# Nanobody edits against a bacterial riboflavin kinase

Target, bacterial riboflavin kinase: MGKRAGRNPDKKQFGKGLKMTGTVVSGLGVSASFLAIPWVNEQINQKLNFSPYYGTLNIDVHDPNIQKALKKQKSERIVPAEKDFCDALLFGGVIAGRYRCGIILPLVSGYPESILEVVAPVHLKHALGIKDGDGVEVEVQVHV

Starting nanobody, numbered sequentially rather than by an antibody scheme: EVQLVESGGGLVQAGGSLRLSCVASGIISEDSFMAWYRQPPGNERDWVATIYKKRTVYADSVKGRFTVSRDNAKNTLYLQMNSLEPEDTATYYCWDYRDNIWGQGTLVTVSS

This is the structural model for those sequences.
């Protein structure tokens, strides 16, 4: 998307994502189990063009409305190939301004409202040198 | 609906082996998505291994030493643990995706 459109007030800008800062937290600890499923990791690869490390970085963005806001955006979708799994929304993103990543939003009842699950081709805690309690910026790429 | 009961934990010397069992009260099939997790004393619960259909995936720390398997006729998930190290000391949990069900855990202690 070039910047040729200038400042036409009736046209939406493409590009840029939603930038958020959050706190690294421990998740429920089951993300590796899901990412190990071929139709999960293959769809991430197909749609975001990387093979995920089997783990997520969980970020509490301290905003209980964030998932409702993301559900209103256009996104990719991980669609189960098997019965008894729920869909998940999938967004591209950048973590800490340095690494390409994906943000996975499982469409399940009772999912923690202010948590973003971040997946990347590398082990993000190791790559970023961060631990639970640290602050981190994530940009979720959305299209309006 | 499904209840999971782990067993087979105990005290073992480093270099030893144990086989853990997880018996489900409901039907397990080859399509069941199940996993082993472990919680070292005073630490977070860590993923160990997953089984789904005929696929198995392992955490790097246990790869080559642990084997997950399933006997659908017995409604049982197994974890064969070889070449045990003191760092494998943990309470081991069986997990089933279908109802997000955890077992009560079985303690494995590896002494040096």
């Amino acid at each position: 998307m070039g910047k040729r459109a200038g400042r036409n007030p009736d046209k939406k800008q493409f590009g840029k994502g939603l930038k958020m800062t959050g706190t690294v937290v421990s998740g429920l600890g089951v993300s590796a189990s899901f990412l190990a499923i071929p139709w999960v990791n293959e769809q991430i690869n197909q749609k975001l063009n990387f093979s995920p490390y089997y783990g997520t970085l969980n970020i509490d963005v301290h905003d209980p409305n964030i998932q409702k806001a993301l559900k209103k955006q256009k996104s990719e979708r991980i669609v189960p190939a098997e019965k008894d799994f729920c869909d998940a929304l999938l967004f591209g993103g950048v973590i800490a301004g340095r690494y390409r990543c994906g943000i996975i939003l499982p469409l399940v009842s009772g999912y923690p409202e202010s948590i973003l699950e971040v997946v990347a081709p590398v082990h993000l805690k190791h790559a970023l040198g961060i631990k639970d309690g640290d602050g981190v910026e994530v940009e979720v790429q959305v299209h309006v | 609906e499904v209840q999971l009961v782990e067993s087979g934990g105990g005290l073992v010397q480093a270099g030893g082996s144990l086989r853990l069992s997880c018996v489900a009260s409901g039907i397990i099939s080859e399509d069941s998505f199940m996993a082993w997790y472990r919680q070292p004393p005073g630490n977070e619960r860590d993923w160990v291994a997953t089984i789904y259909k005929k696929r198995t995936v392992y955490a790097d720390s246990v790869k080559g030493r642990f084997t997950v398997s399933r006997d659908n006729a017995k409604n049982t998930l197994y974890l064969q643990m070889n070449s045990l190290e003191p760092e494998d000391t943990a309470t081991y949990y069986c997990w089933d995706y279908r109802d997000n069900i955890w077992g009560q855990g079985t303690l494995v202690t590896v002494s040096s």

All structures and binding effects described here are computed, and none has been measured.

## D31H

Binder Asp31, in CDR1, has no consistent contact with the target. Replacing it with histidine is predicted to boost binding, and the edit is kept. His31 only grazes target Asp84, so the benefit may come from removing a negative charge near that acidic side chain.

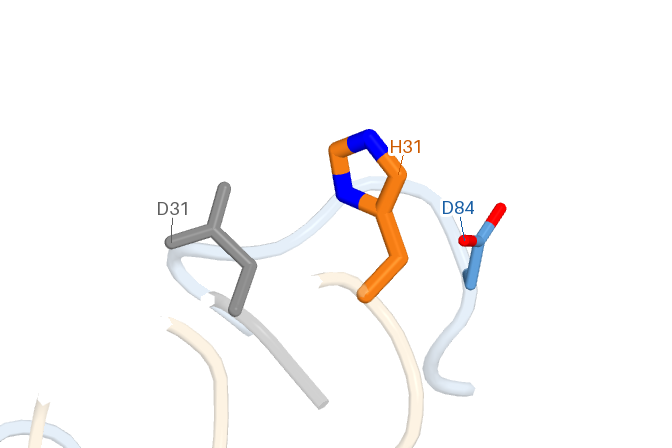
D31H beside target Asp84, with the old side chain in gray, the new one in orange and the target in blue. Only one of the repeated predictions is pictured each time, with dashes for its possible hydrogen bonds; the description keeps to bonds found in a majority of the models.

## Y97D

Binder Tyr97, in CDR3, rests against target Phe34 and Phe85. With aspartate in its place, the candidate is a far poorer predicted binder, and the parent stands. No reliable bound arrangement emerges. Burying a carboxylate against these phenyl rings is probably costly, since they cannot replace the water it would shed.

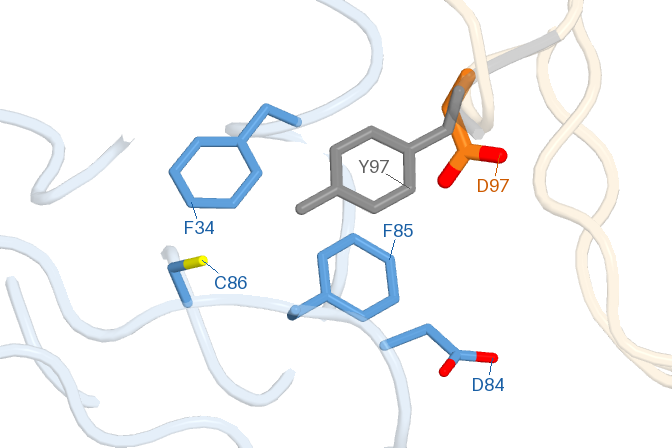
Y97D with target Phe34, Asp84, Phe85 and Cys86.

## Y52A

This edit removes the ring of binder Tyr52, in CDR2, which lies against target Ile37 and Trp39. The modelled interface deteriorates, so tyrosine stays. Ala52 scarcely reaches target Glu82, and binder Lys53 loses its salt bridge to that residue, although binder Thr50 gains a hydrogen bond to target Ser33. A methyl group seems too small to cover this surface.

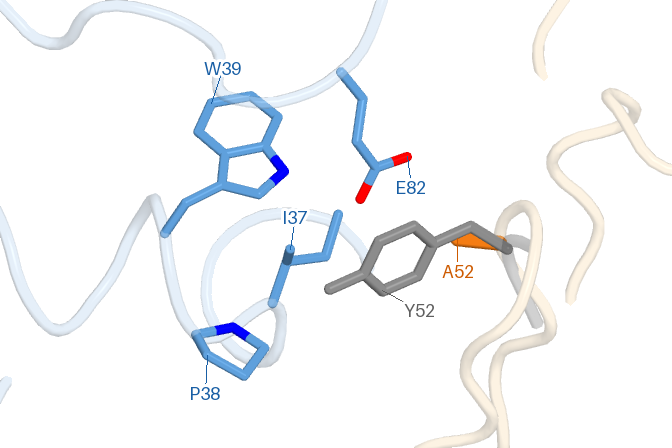
Y52A with target Ile37, Pro38, Trp39 and Glu82.

## N100D

Binder Asn100, in CDR3, brushes target Leu28 and Val30. The aspartate candidate comes out far behind in the prediction and is dropped. It cannot be placed on the target with confidence. Because the side chain hardly changes size, the likely problem is a new charge near nonpolar residues, though such light contacts do not explain so large an effect.

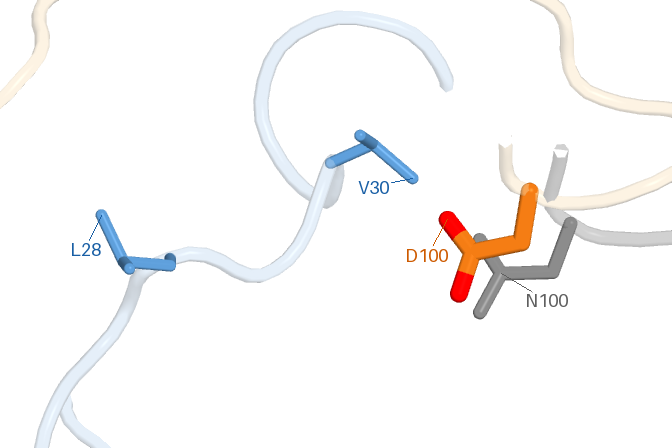
N100D near target Leu28 and Val30.

## F33Y and V57I

Binder Phe33, in CDR1, sits among target Ser33, Phe34, Ile37 and Phe85, while binder Val57, in CDR2, meets target Ala36. Adding a hydroxyl to the first and a carbon to the second is predicted to diminish binding sharply. Neither edit is retained. The modelled complex is too uncertain to interpret; crowding is plausible, but the loss cannot be assigned to either edit alone.

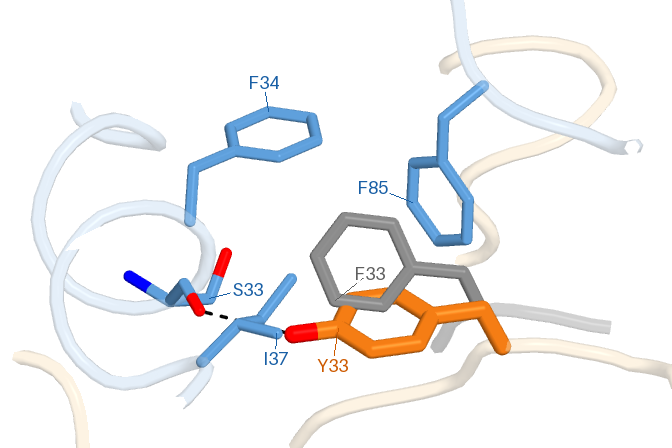
F33Y among target Ser33, Phe34, Ile37 and Phe85.

## R55S

In the parent, binder Arg55 of CDR2 holds no lasting contact with the target. Serine here makes a better predicted binder, which becomes the parent. Ser55 lightly touches target Pro38, and binder Thr50 gains packing against target Ala36. A short side chain may let this part of CDR2 settle closer to the target helix.

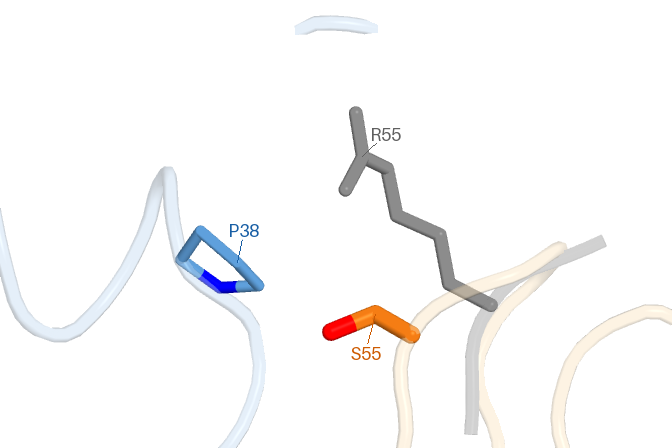
R55S beside target Pro38.

## F33V

Valine replaces binder Phe33, whose ring contacts target Ser33, Phe34, Ile37 and Phe85. The modelled interface improves, and F33V joins D31H and R55S.

Val33 retains only the contact with target Ile37. Elsewhere, binder His31 now packs against and hydrogen-bonds to target Glu82, and binder Ser55 settles onto target Pro38. Packing is lost between binder Tyr52 and target Phe85, and between binder Lys53 and target Glu82. The smaller hydrophobic residue may give the surrounding loops room to fit, even though it touches less of the target itself.

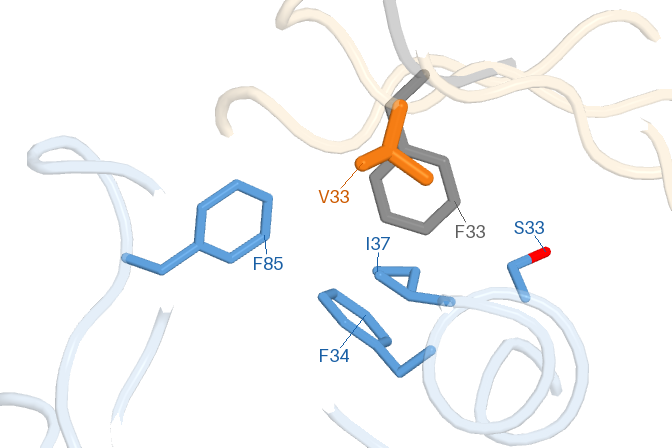
F33V with target Ser33, Phe34, Ile37 and Phe85.

## Y52F

Binder Tyr52 now lies against target Ile37, Trp39 and Glu82 and hydrogen-bonds to Trp39 and Glu82. Removing its hydroxyl is predicted to diminish binding greatly, so the parent is unchanged.

Phe52 still meets target Ile37 and Glu82 but cannot form those hydrogen bonds, and binder His31 loses its packing on Glu82. The candidate gains a hydrogen bond from binder Tyr37 to the backbone of target Val30 and a salt bridge from binder Glu44 to target Lys125. These apparently cannot replace the anchoring that the hydroxyl provides.

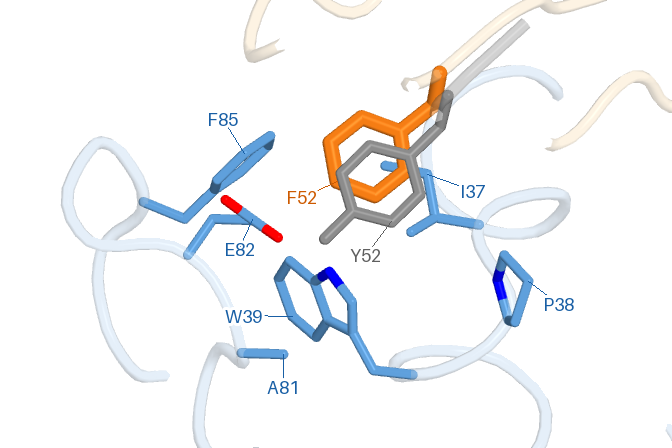
Y52F with target Ile37, Pro38, Trp39, Ala81, Glu82 and Phe85.

## V33E and Y97S

Binder Val33, which contacts target Ile37, becomes glutamate, and binder Tyr97, which contacts target Phe85, becomes serine. This candidate falls far behind the parent in the prediction and is discarded. Its position on the target is unresolved. Both edits put polar groups against hydrophobic surface, and either or both could be responsible.

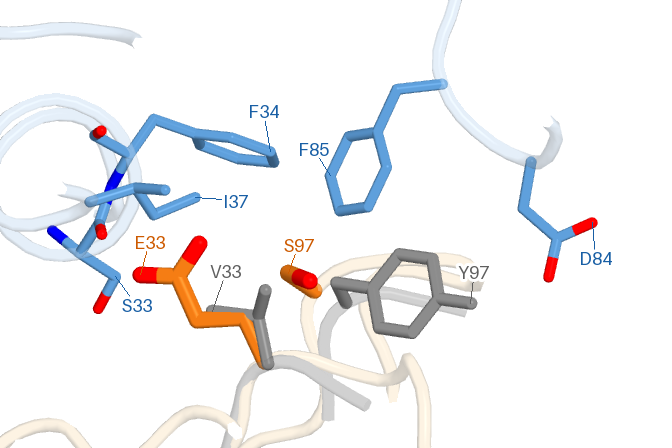
V33E and Y97S laid onto the parent's pose, with target Ser33, Phe34, Ile37, Asp84 and Phe85.

## Y97H

Histidine replaces binder Tyr97, which leans on target Phe85. Predicted binding is essentially unchanged, and the parent keeps tyrosine. His97 contacts both target Phe34 and Phe85, suggesting that a smaller aromatic ring can do about the same job and that the tyrosine hydroxyl adds little here.

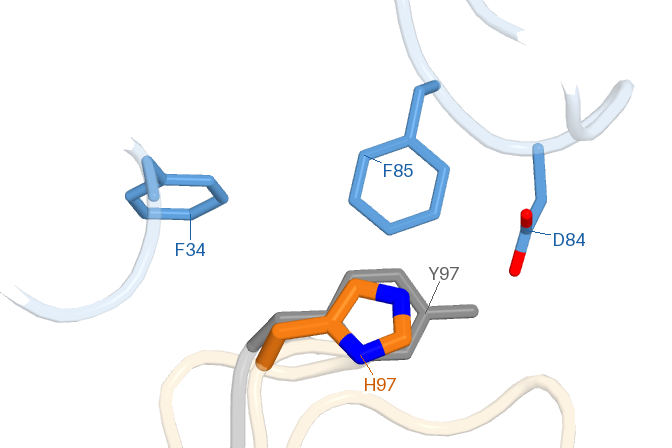
Y97H with target Phe34, Asp84 and Phe85.

## S55Q

Binder Ser55 sits against target Pro38. When it is lengthened to glutamine, the modelled interface deteriorates markedly, and serine is retained. Gln55 still meets target Pro38, so the contacts do not account for the loss. A preference for a small residue would fit both this result and the earlier advantage of serine over arginine.

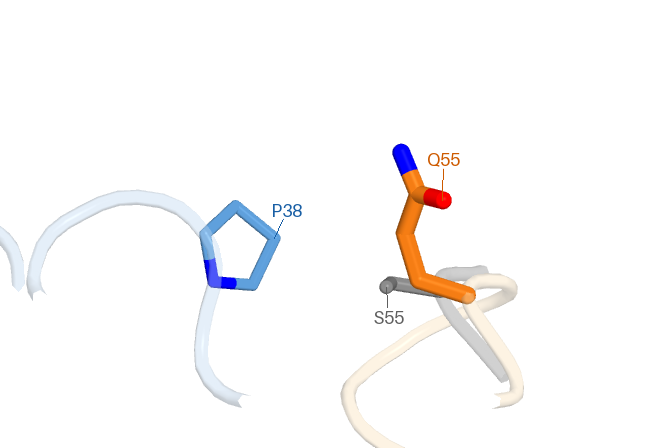
S55Q beside target Pro38.

## N100K

Lysine replaces binder Asn100, which has only glancing contact with target Leu28 and Val30. The candidate is a poorer predicted binder and is set aside.

Lys100 finds no stable partner. Binder Tyr37 gains hydrogen bonds to the backbone of target Val30 and Ser33, along with packing on the latter. However, binder Tyr52 loses its hydrogen bond to target Trp39, and binder Trp95 loses its packing on target Ser33. With aspartate also disfavored, the position may suit a neutral residue, or asparagine may help shape the loop.

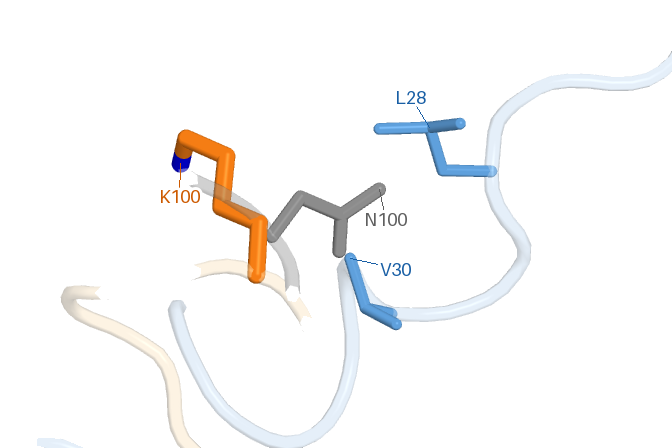
N100K near target Leu28 and Val30.

## Y97L and D99R

Both edits fall in the binder's CDR3, where Tyr97 contacts target Phe85 and Asp99 has no regular partner on the target. Together they are predicted to boost binding strongly, and both are carried forward.

Leu97 fits against target Ser33, Phe34 and Phe85, while Arg99 remains without a steady contact. Binder Arg98 gains a salt bridge to target Glu82, binder Tyr37 a hydrogen bond to the backbone of target Val30, and binder Thr50 packing on target Ser33. Leucine may match the hydrophobic patch better, and the charge reversal may favor approach to target Glu82 and Asp84. This candidate alone does not separate those effects.

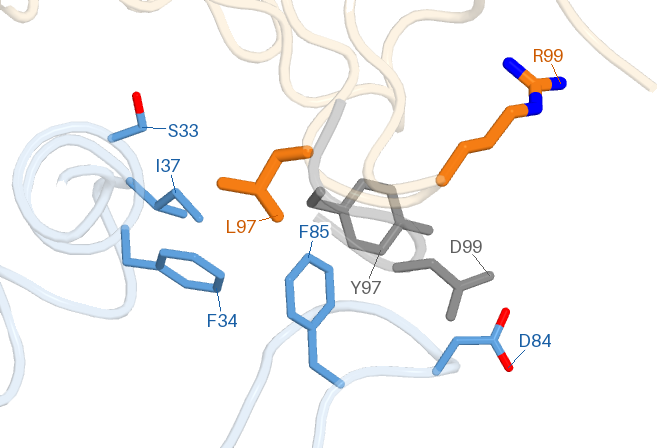
Y97L and D99R with target Ser33, Phe34, Ile37, Asp84 and Phe85.

## L97H

Binder Leu97, in contact with target Ser33, Phe34 and Phe85, becomes histidine while binder Arg99 is left in place. The result is a much poorer predicted binder, so leucine stays.

His97 reaches only target Phe85. Binder Thr50 loses its hydrogen bond and packing with target Ser33, and binder Arg98 loses its salt bridge to target Glu82, although binder Tyr37 gains a hydrogen bond to the backbone of target Gly29. Since histidine earlier matched tyrosine, leucine probably supplies much of the preceding gain, though a contribution from D99R remains possible.

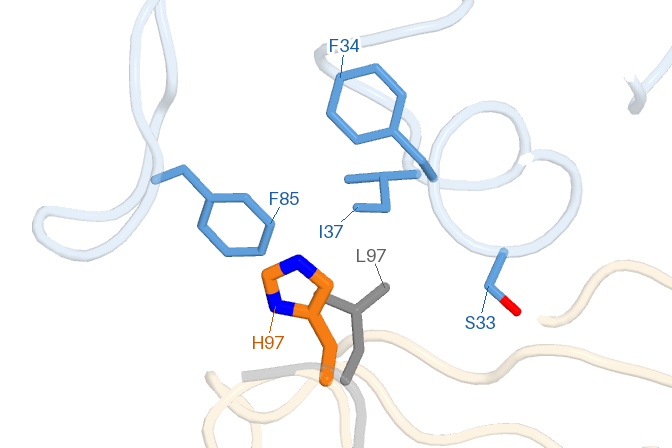
L97H with target Ser33, Phe34, Ile37 and Phe85.

## Y52F and R98Y

Binder Tyr52 covers target Ile37, Pro38, Trp39 and Glu82, hydrogen-bonding to Trp39 and Glu82. Binder Arg98, in CDR3, forms salt bridges with target Glu82 and Asp84, hydrogen-bonds to the backbone of target Lys83 and lies along target Phe85. With phenylalanine and tyrosine in their respective places, the candidate comes out far behind in the prediction, and neither edit is kept.

Phe52 preserves the packing but not the hydrogen bonds. Tyr98 engages only target Asp84, through packing and a hydrogen bond, and binder His31 no longer rests on target Glu82. Losing the salt bridges probably hurts, but Y52F was strongly unfavorable by itself, so the cost of R98Y is uncertain.

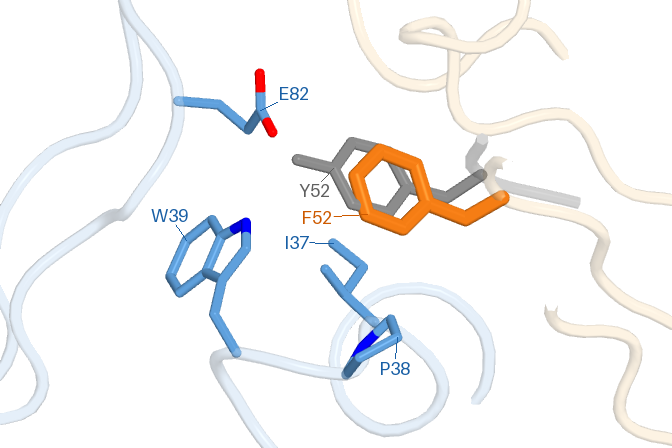
Y52F with target Ile37, Pro38, Trp39 and Glu82.

## D31H, F33V, R55S, Y97L and D99R combined

The best design carries these five edits. It is a far better predicted binder than the starting nanobody, and its interface is modelled with confidence.

Final nanobody: EVQLVESGGGLVQAGGSLRLSCVASGIISEHSVMAWYRQPPGNERDWVATIYKKSTVYADSVKGRFTVSRDNAKNTLYLQMNSLEPEDTATYYCWDLRRNIWGQGTLVTVSS

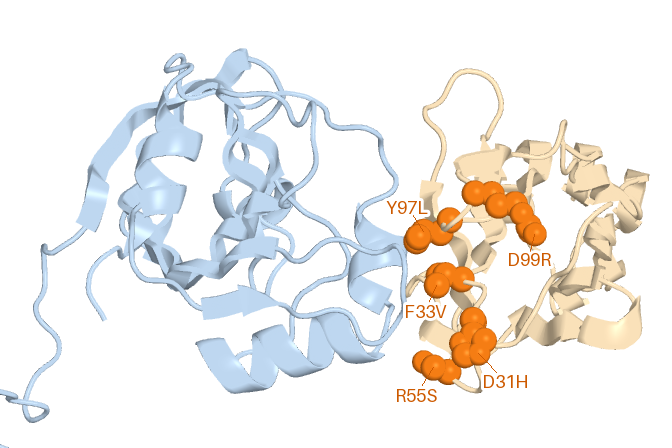
The whole final complex, with the target in pale blue, the binder in pale orange and side chains that differ from the start as orange spheres.

The predictions favor moderately sized aliphatic residues against the target's hydrophobic patch: binder Val33 on target Ile37, and binder Leu97 on target Phe34 and Phe85. At the acidic loop containing target Glu82 and Asp84, they favor hydrogen-bond donors and positive charge, supplied by binder His31, Lys53 and Arg98, although the last two were never edited alone. Binder position 52 appears to need both ring and hydroxyl to link target Trp39 and Glu82, and position 55 does best with a small serine beside target Pro38.

Other binder residues complete the modelled interface, though their individual importance is untested. Tyr37, Trp95 and Trp102 gather around target Val30. Binder Tyr37 and Thr50 hydrogen-bond to target Ser33, and binder Trp47 and Val57 together cover target Ala32, Ala36 and Tyr54.

On the binder, the predictions argue against aspartate at 31 or 97, longer side chains at 55, a charge of either sign at 100, and loss of the Tyr52 hydroxyl. They favor a snug hydrophobic fit over added bulk, bordered by polar groups matched to the target's acidic loop.